The binder covers an exposed strand edge on an adaptor protein from Eubacteriales, along with a neighbouring loop and helix. This surface offers backbone hydrogen bonds and nonpolar side chains, bordered by charged residues.

Target sequence: MTIQPIGSASVALYITPADLKEHGLTPAGLTLERALAITQTAFHEAGITLEGSIEIEAYPDACGVLVFAHVRAPERAWFSFDELEPVVAAARDLPPPRPDAALLWWEDRWWLSLGAGEEQAIARLSEFGRCETARPHLEARLAEHGRPVWDQDALTALLSYFPV

Starting minibinder, 84 residues: SIRVYVERVSDGIYELEVIPDDELNTVTVRMRDKDGNSLEVEIDVSSDAEVYVSVDDDNNVVITVDGDRITVTLRPGGFFLFIN

Predicted starting complex, target first:
């Protein structure tokens, strides 16, 4: 197959009928695992880091499949914590005005998100919790399975319950 | 066993079929819109997977399984996948 990078986060693929047979694919049908594996290989060969969501656009025809794939950078930074106390400590460490943040509970951990552009807060939060922003599929899993505590202003809300 | 849940927010996908196979641990989602565009997606799943398939208000087919979310948009002569 032919792989061509289109900028820093995108690739174009042309998959021949021989390539489809080699990967067990047909133009009319799709196995997600195999399609993802081909796309991941293409990003790896192009030197593109798989961080965030993947968009795939496919155009099958009689001569093969034209595929455009793009990695969408995460819009949110994510941190996880074993206990709530480090989250409160982090909130106290951040100078006002504190960034808008969301807090969730999932898999016996606390999860805090904030805009990816909050660079100073993100740097400080790394001292209190584990940065999870690069974890694949995280946002989808948290949106589906997480139990929201506060959707916005979570740091301010925490400090109202845990002053000083 | 595989459990399947189907919900429709819109009617832009007029054929939507979700076929679990407990022996192969797969789910096949077949879809066709009113313009005749179609796709069949086969997904490997865990043996006790809960599979949610919905049609959203933009006529996308949204498949959620084993923590992954796949959004399918049918196009003339092709398709678009968003994998989160």
């Amino acid at each position: 197959m032919t792989i061509q990078p289109i900028g820093s986060a995108s690739v174009a693929l042309y998959i021949t009928p021989a390539d489809l047979k080699e990967h067990g694919l047909t133009p009319a049908g799709l196995t997600l695992e195999r399609a993802l594996a081909i796309t991941q290989t293409a990003f790896h060969e192009a030197g593109i880091t798989l961080e965030g969501s993947i968009e795939i656009e496919a155009y099958p025809d009689a001569c093969g499949v034209l595929v455009f794939a793009h990695v969408r950078a995460p819009e949110r930074a994510w941190f996880s914590f074993d206990e709530l106390e480090p989250v409160v400590a982090a909130a106290r460490d951040l100078p006002p005005p504190r960034p808008d943040a969301a807090l969730l509970w999932w898999e016996d951990r606390w999860w805090l998100s904030l805009g990816a552009g909050e660079e100073q807060a993100i740097a400080r939060l790394s001292e209190f919790g584990r940065c999870e922003t690069a974890r694949p599929h995280l946002e989808a899993r948290l949106a589906e399975h997480g139990r929201p505590v506060w959707d916005q202003d979570a740091l301010t809300a925490l400090l109202s319950y845990f002053p000083v | 066993s595989i459990r399947v849940y189907v919900e429709r927010v819109s009617d832009g996908i007029y054929e939507l079929e979700v076929i679990p196979d407990d022996e192969l641990n797969t789910v096949t989602v077949r879809m066709r819109d009113k313009d005749g565009n179609s796709l069949e997606v086969e997904i490997d799943v865990s043996s006790d997977a809960e599979v949610y398939v919905s049609v959203d208000d933009d006529n996308n087919v949204v498949i959620t399984v084993d923590g992954d979310r796949i959004t399918v948009t049918l196009r003339p002569g092709g398709f678009f996948l968003f994998i989160n």

All structures and effects on binding are computed, not measured, and reflect how a structure prediction model rates the interface. Each round makes substitutions in the running best, initially the starting binder, and they carry forward only where stated.

## Round 1

Asp68 to Thr with Phe79 to Ile is predicted to be deleterious. Originally, Asp68 forms a salt bridge with target Arg141, and Phe79 rests against target Leu30 and Ala58. The variant cannot be placed reliably, and either loss could be responsible.

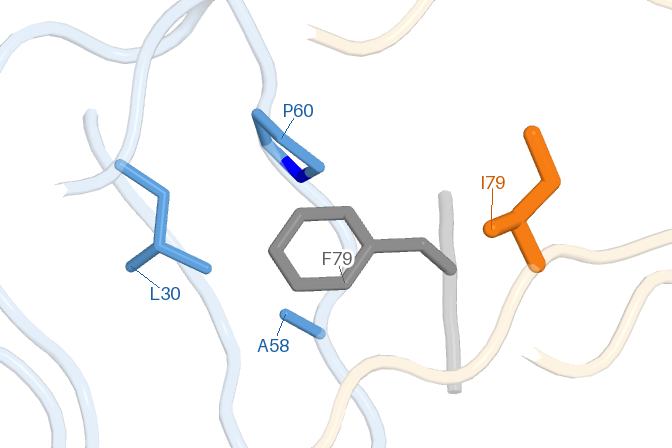
Phe79 to Ile, overlaid on the earlier pose near target Leu30, Ala58 and Pro60, with the old side chain gray, the new orange and target residues blue. Only one of the repeated predictions is pictured each time, with dashes for its possible hydrogen bonds; the discussion ignores those that don't recur across predictions.

## Round 2

Glu40 to Gln, Glu42 to Lys and Tyr52 to Ile give a variant inferior by the score. Both glutamates pair with the target backbone at Leu30, while Tyr52 grazes target Glu144. The replacements could keep those backbone bonds, but their placement is uncertain and the decline unexplained.

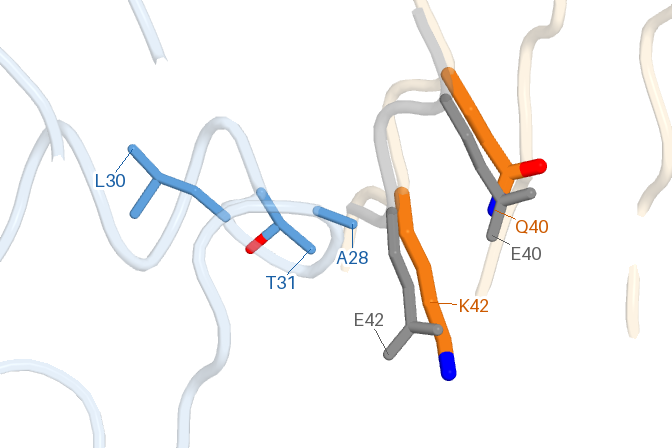
Glu42 to Lys and Glu40 to Gln beside target Ala28, Leu30 and Thr31.

## Round 3

With Arg69 to Thr, Ile70 to Leu and Gly78 to Thr, the modelled interface deteriorates. Of the original residues, only Ile70 makes firm contact, with target Leu32. No dependable arrangement emerges; altered packing or crowding at the former glycine may contribute.

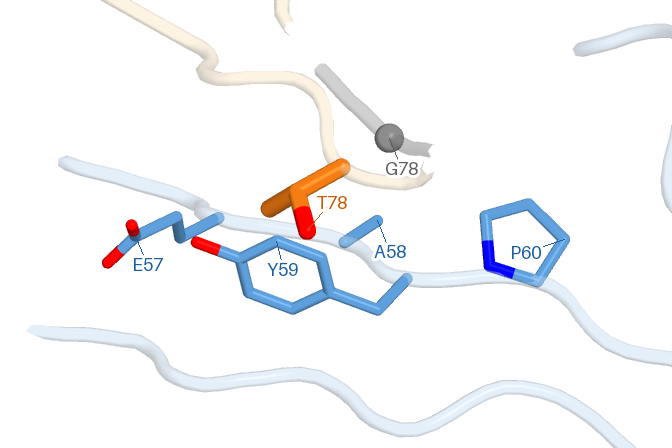
Gly78 to Thr, overlaid on the earlier pose near target Ala58, Tyr59 and Pro60.

## Round 4

Glu42 to Val plus Ile83 to Leu is predicted to impair binding. Glu42 lies against target Thr31 and Ile83 against target Leu32, but the new contacts are unresolved. Leucine branches differently from isoleucine and may fit less well, although neither substitution is isolated.

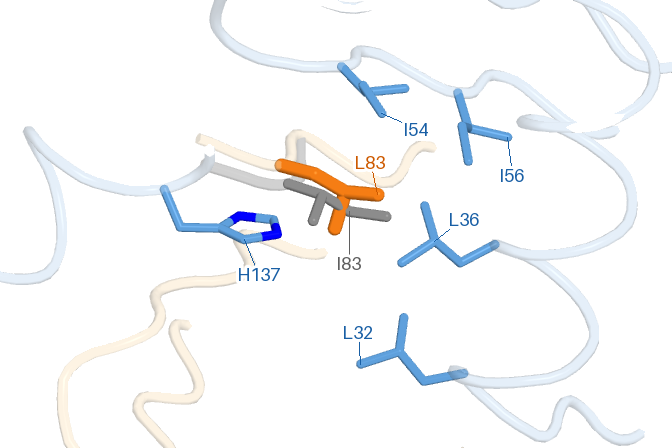
Ile83 to Leu, overlaid on the earlier pose near target Leu32, Leu36 and Ile54.

## Round 5

A binder carrying Phe82 to Tyr and Ile83 to Asp is less likely to bind, by the model. Phe82 contacts target Ser53, Glu55 and Arg72. The new geometry is uncertain, but burying aspartate where Ile83 meets target Leu32 would plausibly be costly.

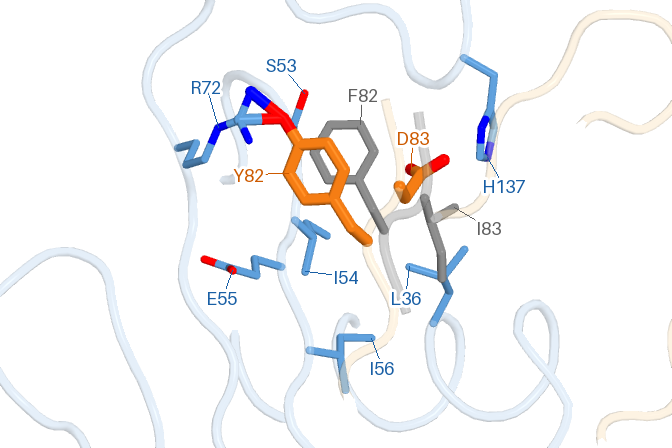
Phe82 to Tyr and Ile83 to Asp near target Ser53, Ile54, Glu55 and Arg72.

## Round 6

Gly67 to Asp with Phe79 to Gly is inferior by the score. Gly67 only skims the target, whereas Phe79 covers target Leu30 and Ala58. Removing that ring may cost packing and loosen the strand, though the model offers no trustworthy complex.

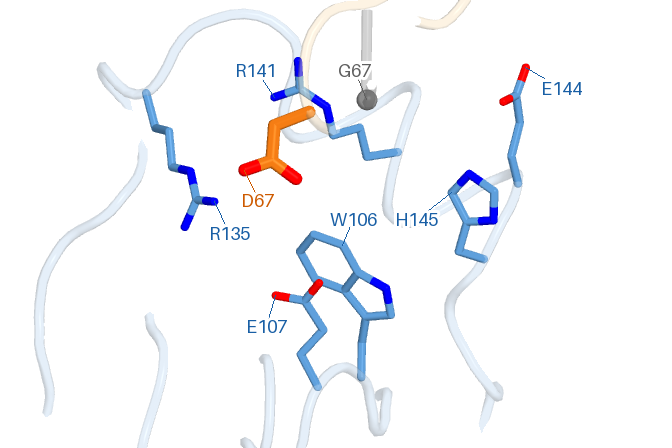
Gly67 to Asp near target Arg141, Glu144 and His145.

## Round 7

Together, Asp44 to Arg, Asp68 to His and Ile70 to Trp are predicted to be deleterious. They remove a like charge near target Glu33, but also the acidic partner of target Arg141, and add bulk beside target Leu32. With the variant's position undetermined, these effects remain entangled.

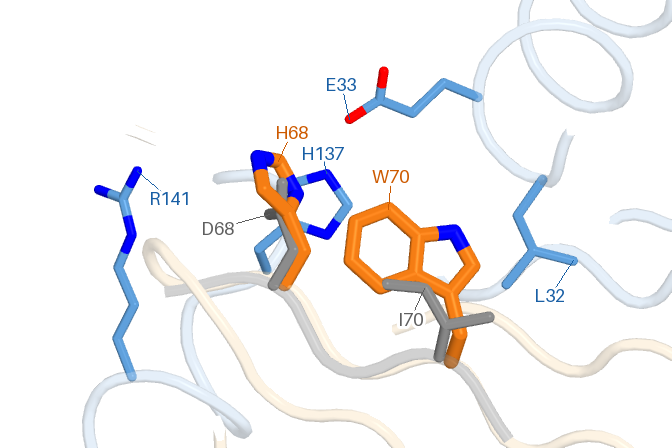
Ile70 to Trp and Asp68 to His near target Leu32, Glu33, His137 and Arg141.

## Round 8

Leu81 to Met is predicted to be neutral and is not retained. The backbone hydrogen bond to target Ile56 persists, while side-chain packing shifts from that residue to target Leu30. One nonpolar contact appears to compensate for the other.

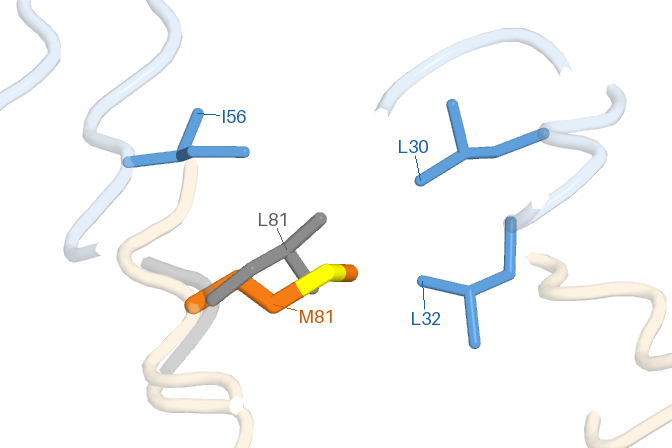
Leu81 to Met among target Leu30, Leu32 and Ile56.

## Round 9

Phe79 to Ile alone is predicted to impair binding. The binder is no longer docked convincingly, suggesting that isoleucine cannot replace the broad ring across target Leu30 and Ala58. This substitution could suffice to explain round 1.

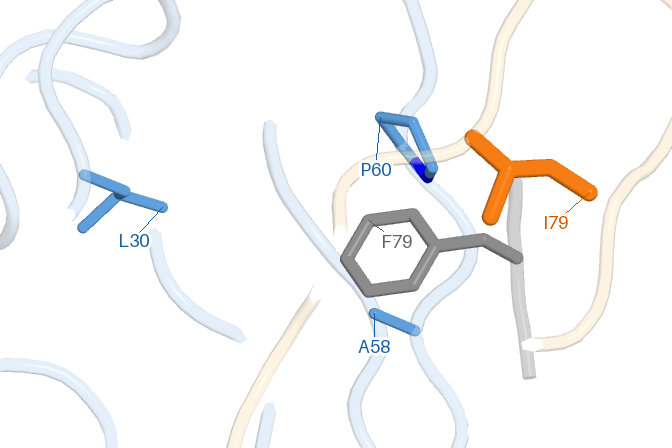
Phe79 to Ile beside target Leu30, Ala58 and Pro60.

## Round 10

After Asp68 to Thr, Leu81 to Ile and Ile83 to Leu, the modelled interface deteriorates. The combination removes the charge facing target Arg141 and reshapes the side chains meeting target Ile56 and Leu32. The resulting contacts are too uncertain to assign a cause.

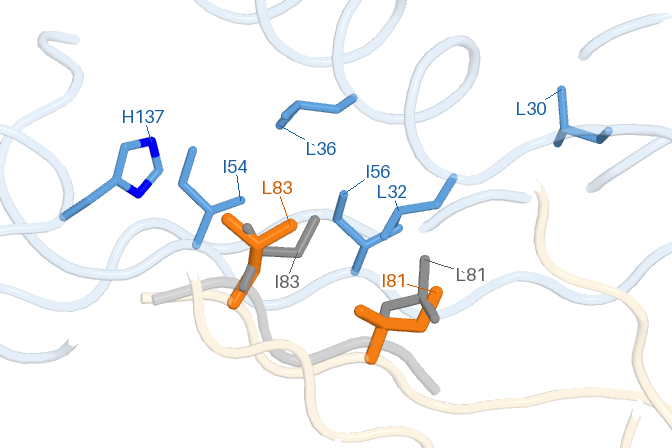
Ile83 to Leu and Leu81 to Ile near target Leu30, Leu32 and Ile56.

## Round 11

Asp68 to Glu is inferior by the score, and the binding orientation becomes unclear. Glutamate keeps the charge that pairs with target Arg141 but extends it by one methylene group. An acid may be poorly accommodated at that longer reach.

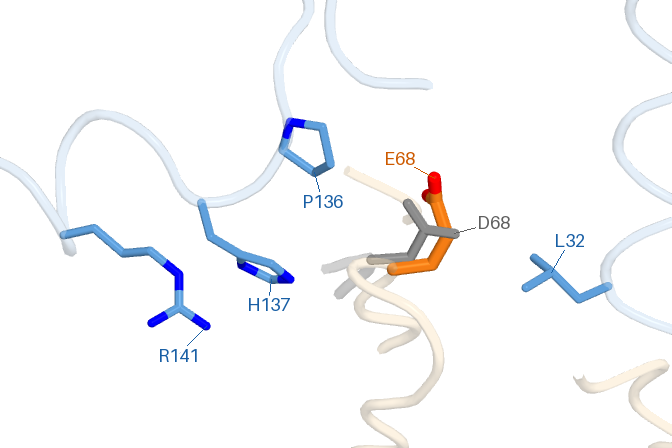
Asp68 to Glu near target His137 and Arg141.

## Round 12

Ile70 to Leu with Gly78 to Ile makes binding less likely, by the model. As in round 3, the contact with target Leu32 is altered and a branched residue replaces the glycine brushing target Ala58, Tyr59 and Pro60. No reliable complex results, and either change may be responsible.

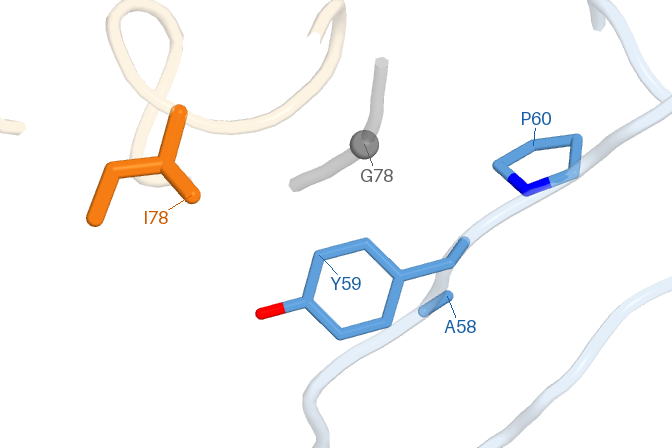
Gly78 to Ile, overlaid on the earlier pose near target Ala58, Tyr59 and Pro60.

## Round 13

Asn84 to His is about equivalent by the score and is not kept. Asparagine hydrogen-bonds to target Ser53 and, through its backbone, target His137, and leans on target Ala140. Histidine only brushes the first two, so these interactions appear dispensable in this variant.

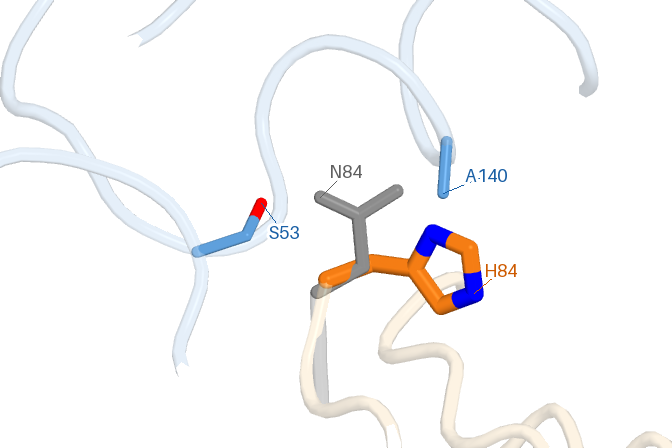
Asn84 to His near target Ser53 and Ala140.

## Round 14

Asn84 to Thr is predicted to be deleterious, leaving the binder without a settled position. Losing the bond to target Ser53 is an insufficient explanation, since histidine also loses it. Threonine's branching near the backbone may instead be unfavorable.

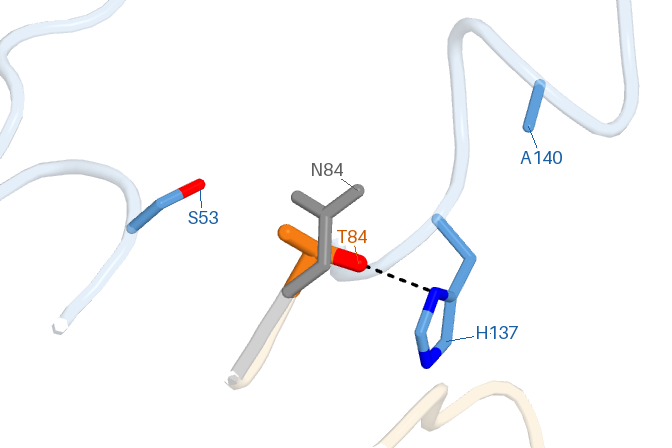
Asn84 to Thr near target Ser53, His137 and Ala140.

## Round 15

With Phe80 to Leu and Phe82 to Leu, the modelled interface improves greatly, and this variant becomes the running best. Leu80 keeps contact with target Glu57 but relinquishes target Glu55. Leu82 only grazes target Ser53, Glu55 and Arg72, which the ring pressed against. Smaller side chains may let the strand settle better along this polar face, although neither substitution is tested alone.

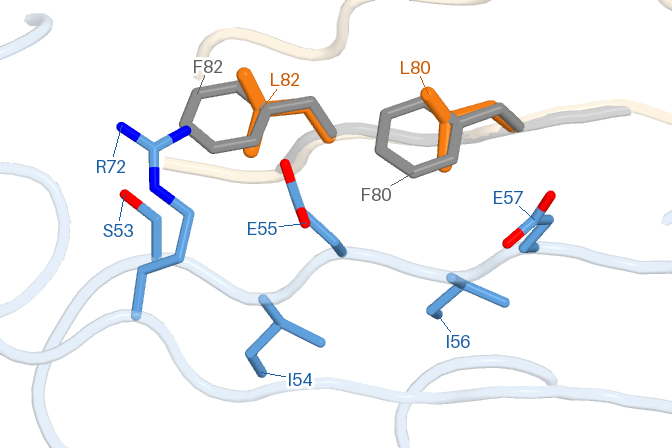
Phe82 to Leu and Phe80 to Leu opposite target Ser53, Glu55, Glu57 and Arg72.

## Round 16

Asp68 to Arg is predicted to improve binding and is carried forward. In the preceding running best, Asp68 hydrogen-bonds to target His137. Arginine still lies against that histidine and forms a salt bridge with target Glu33, with which binder Asp44 gains packing and a backbone hydrogen bond. A long, positive side chain plausibly offsets these neighbouring acids, as glutamate could not.

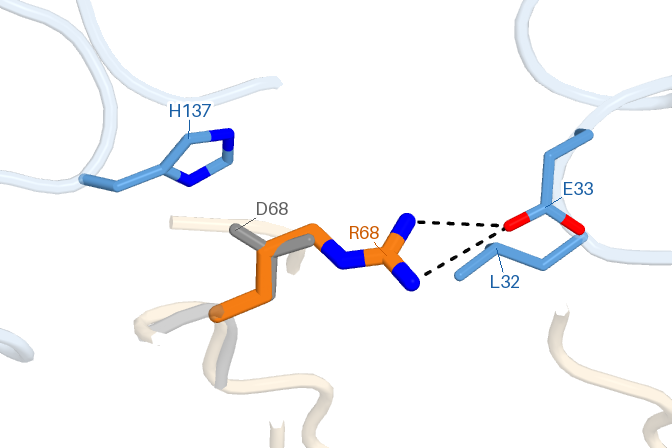
Asp68 to Arg near target Leu32, Glu33 and His137.

## Round 17

Val41 to Leu, Glu42 to Thr and Gly67 to Lys are together superior by the score and enter the running best. Leu41 adds target Leu32 to valine's contact with target Leu30, and Thr42 preserves the backbone bonds to both. Lys67 lightly touches target Asp153. Fuller nonpolar packing may outweigh the contacts lost by binder Arg68 and Asn84 with target His137, and by binder Leu81 with target Leu30, but individual contributions are unknown.

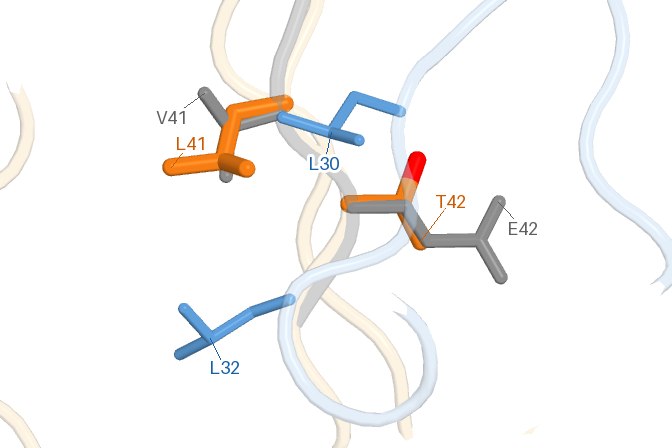
Glu42 to Thr and Val41 to Leu near target Leu30 and Leu32, with the old binder overlaid on the new pose.

## Round 18

Leu41 to Ile, Ile43 to Tyr and Tyr52 to Met are predicted to be strongly deleterious. Ile41 loses target Leu32 and scarcely reaches target Leu30, while Met52 abandons the ring's contacts with target Pro96 and Pro97. Tyr43 still meets target Leu32. Binder Leu39 and Ile83 also lose packing against target Leu30 and Ile56, respectively, suggesting a wider loosening.

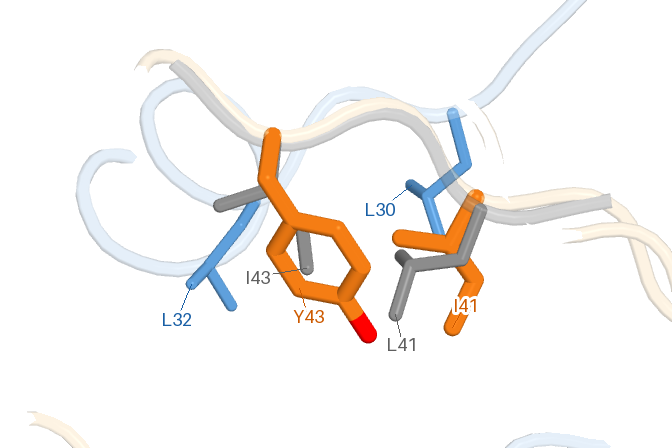
Leu41 to Ile and Ile43 to Tyr near target Leu30 and Leu32, with the old binder overlaid on the new pose.

## Overall best and target preferences

The round 17 design is the overall best, far superior to the start by the score, with a confidently modelled interface. It carries Leu41, Thr42, Lys67, Arg68, Leu80 and Leu82.

Final sequence: SIRVYVERVSDGIYELEVIPDDELNTVTVRMRDKDGNSLELTIDVSSDAEVYVSVDDDNNVVITVDKRRITVTLRPGGFLLLIN

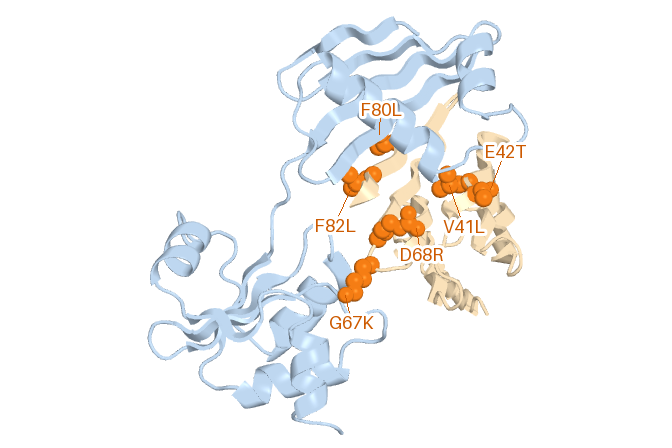
The final complex, with the target pale blue, the binder pale orange and side chains differing from the start as orange spheres.

The predictions favor two binder strands anchored by backbone hydrogen bonds: positions 40 and 42 pair with target Leu30 and Leu32, and positions 79, 81 and 83 with target Ala58, Ile56 and Ile54. Nonpolar binder residues Leu39, Leu41, Ile43, Ile70, Phe79 and Ile83 cover the patch around target Leu30 and Leu32, while binder Tyr52 meets the target prolines.

On the binder, the model prefers phenylalanine at 79, leucines over phenylalanines at 80 and 82 as a pair, and arginine at 68 facing target Glu33. In the starting design it tolerates Met81 and His84 but disfavors Ile79, Glu68 and Thr84. Combined substitutions argue more tentatively against branched residues at 78, charge at 83, and reshaping the side chains at 41, 43, 52, 70 and 83.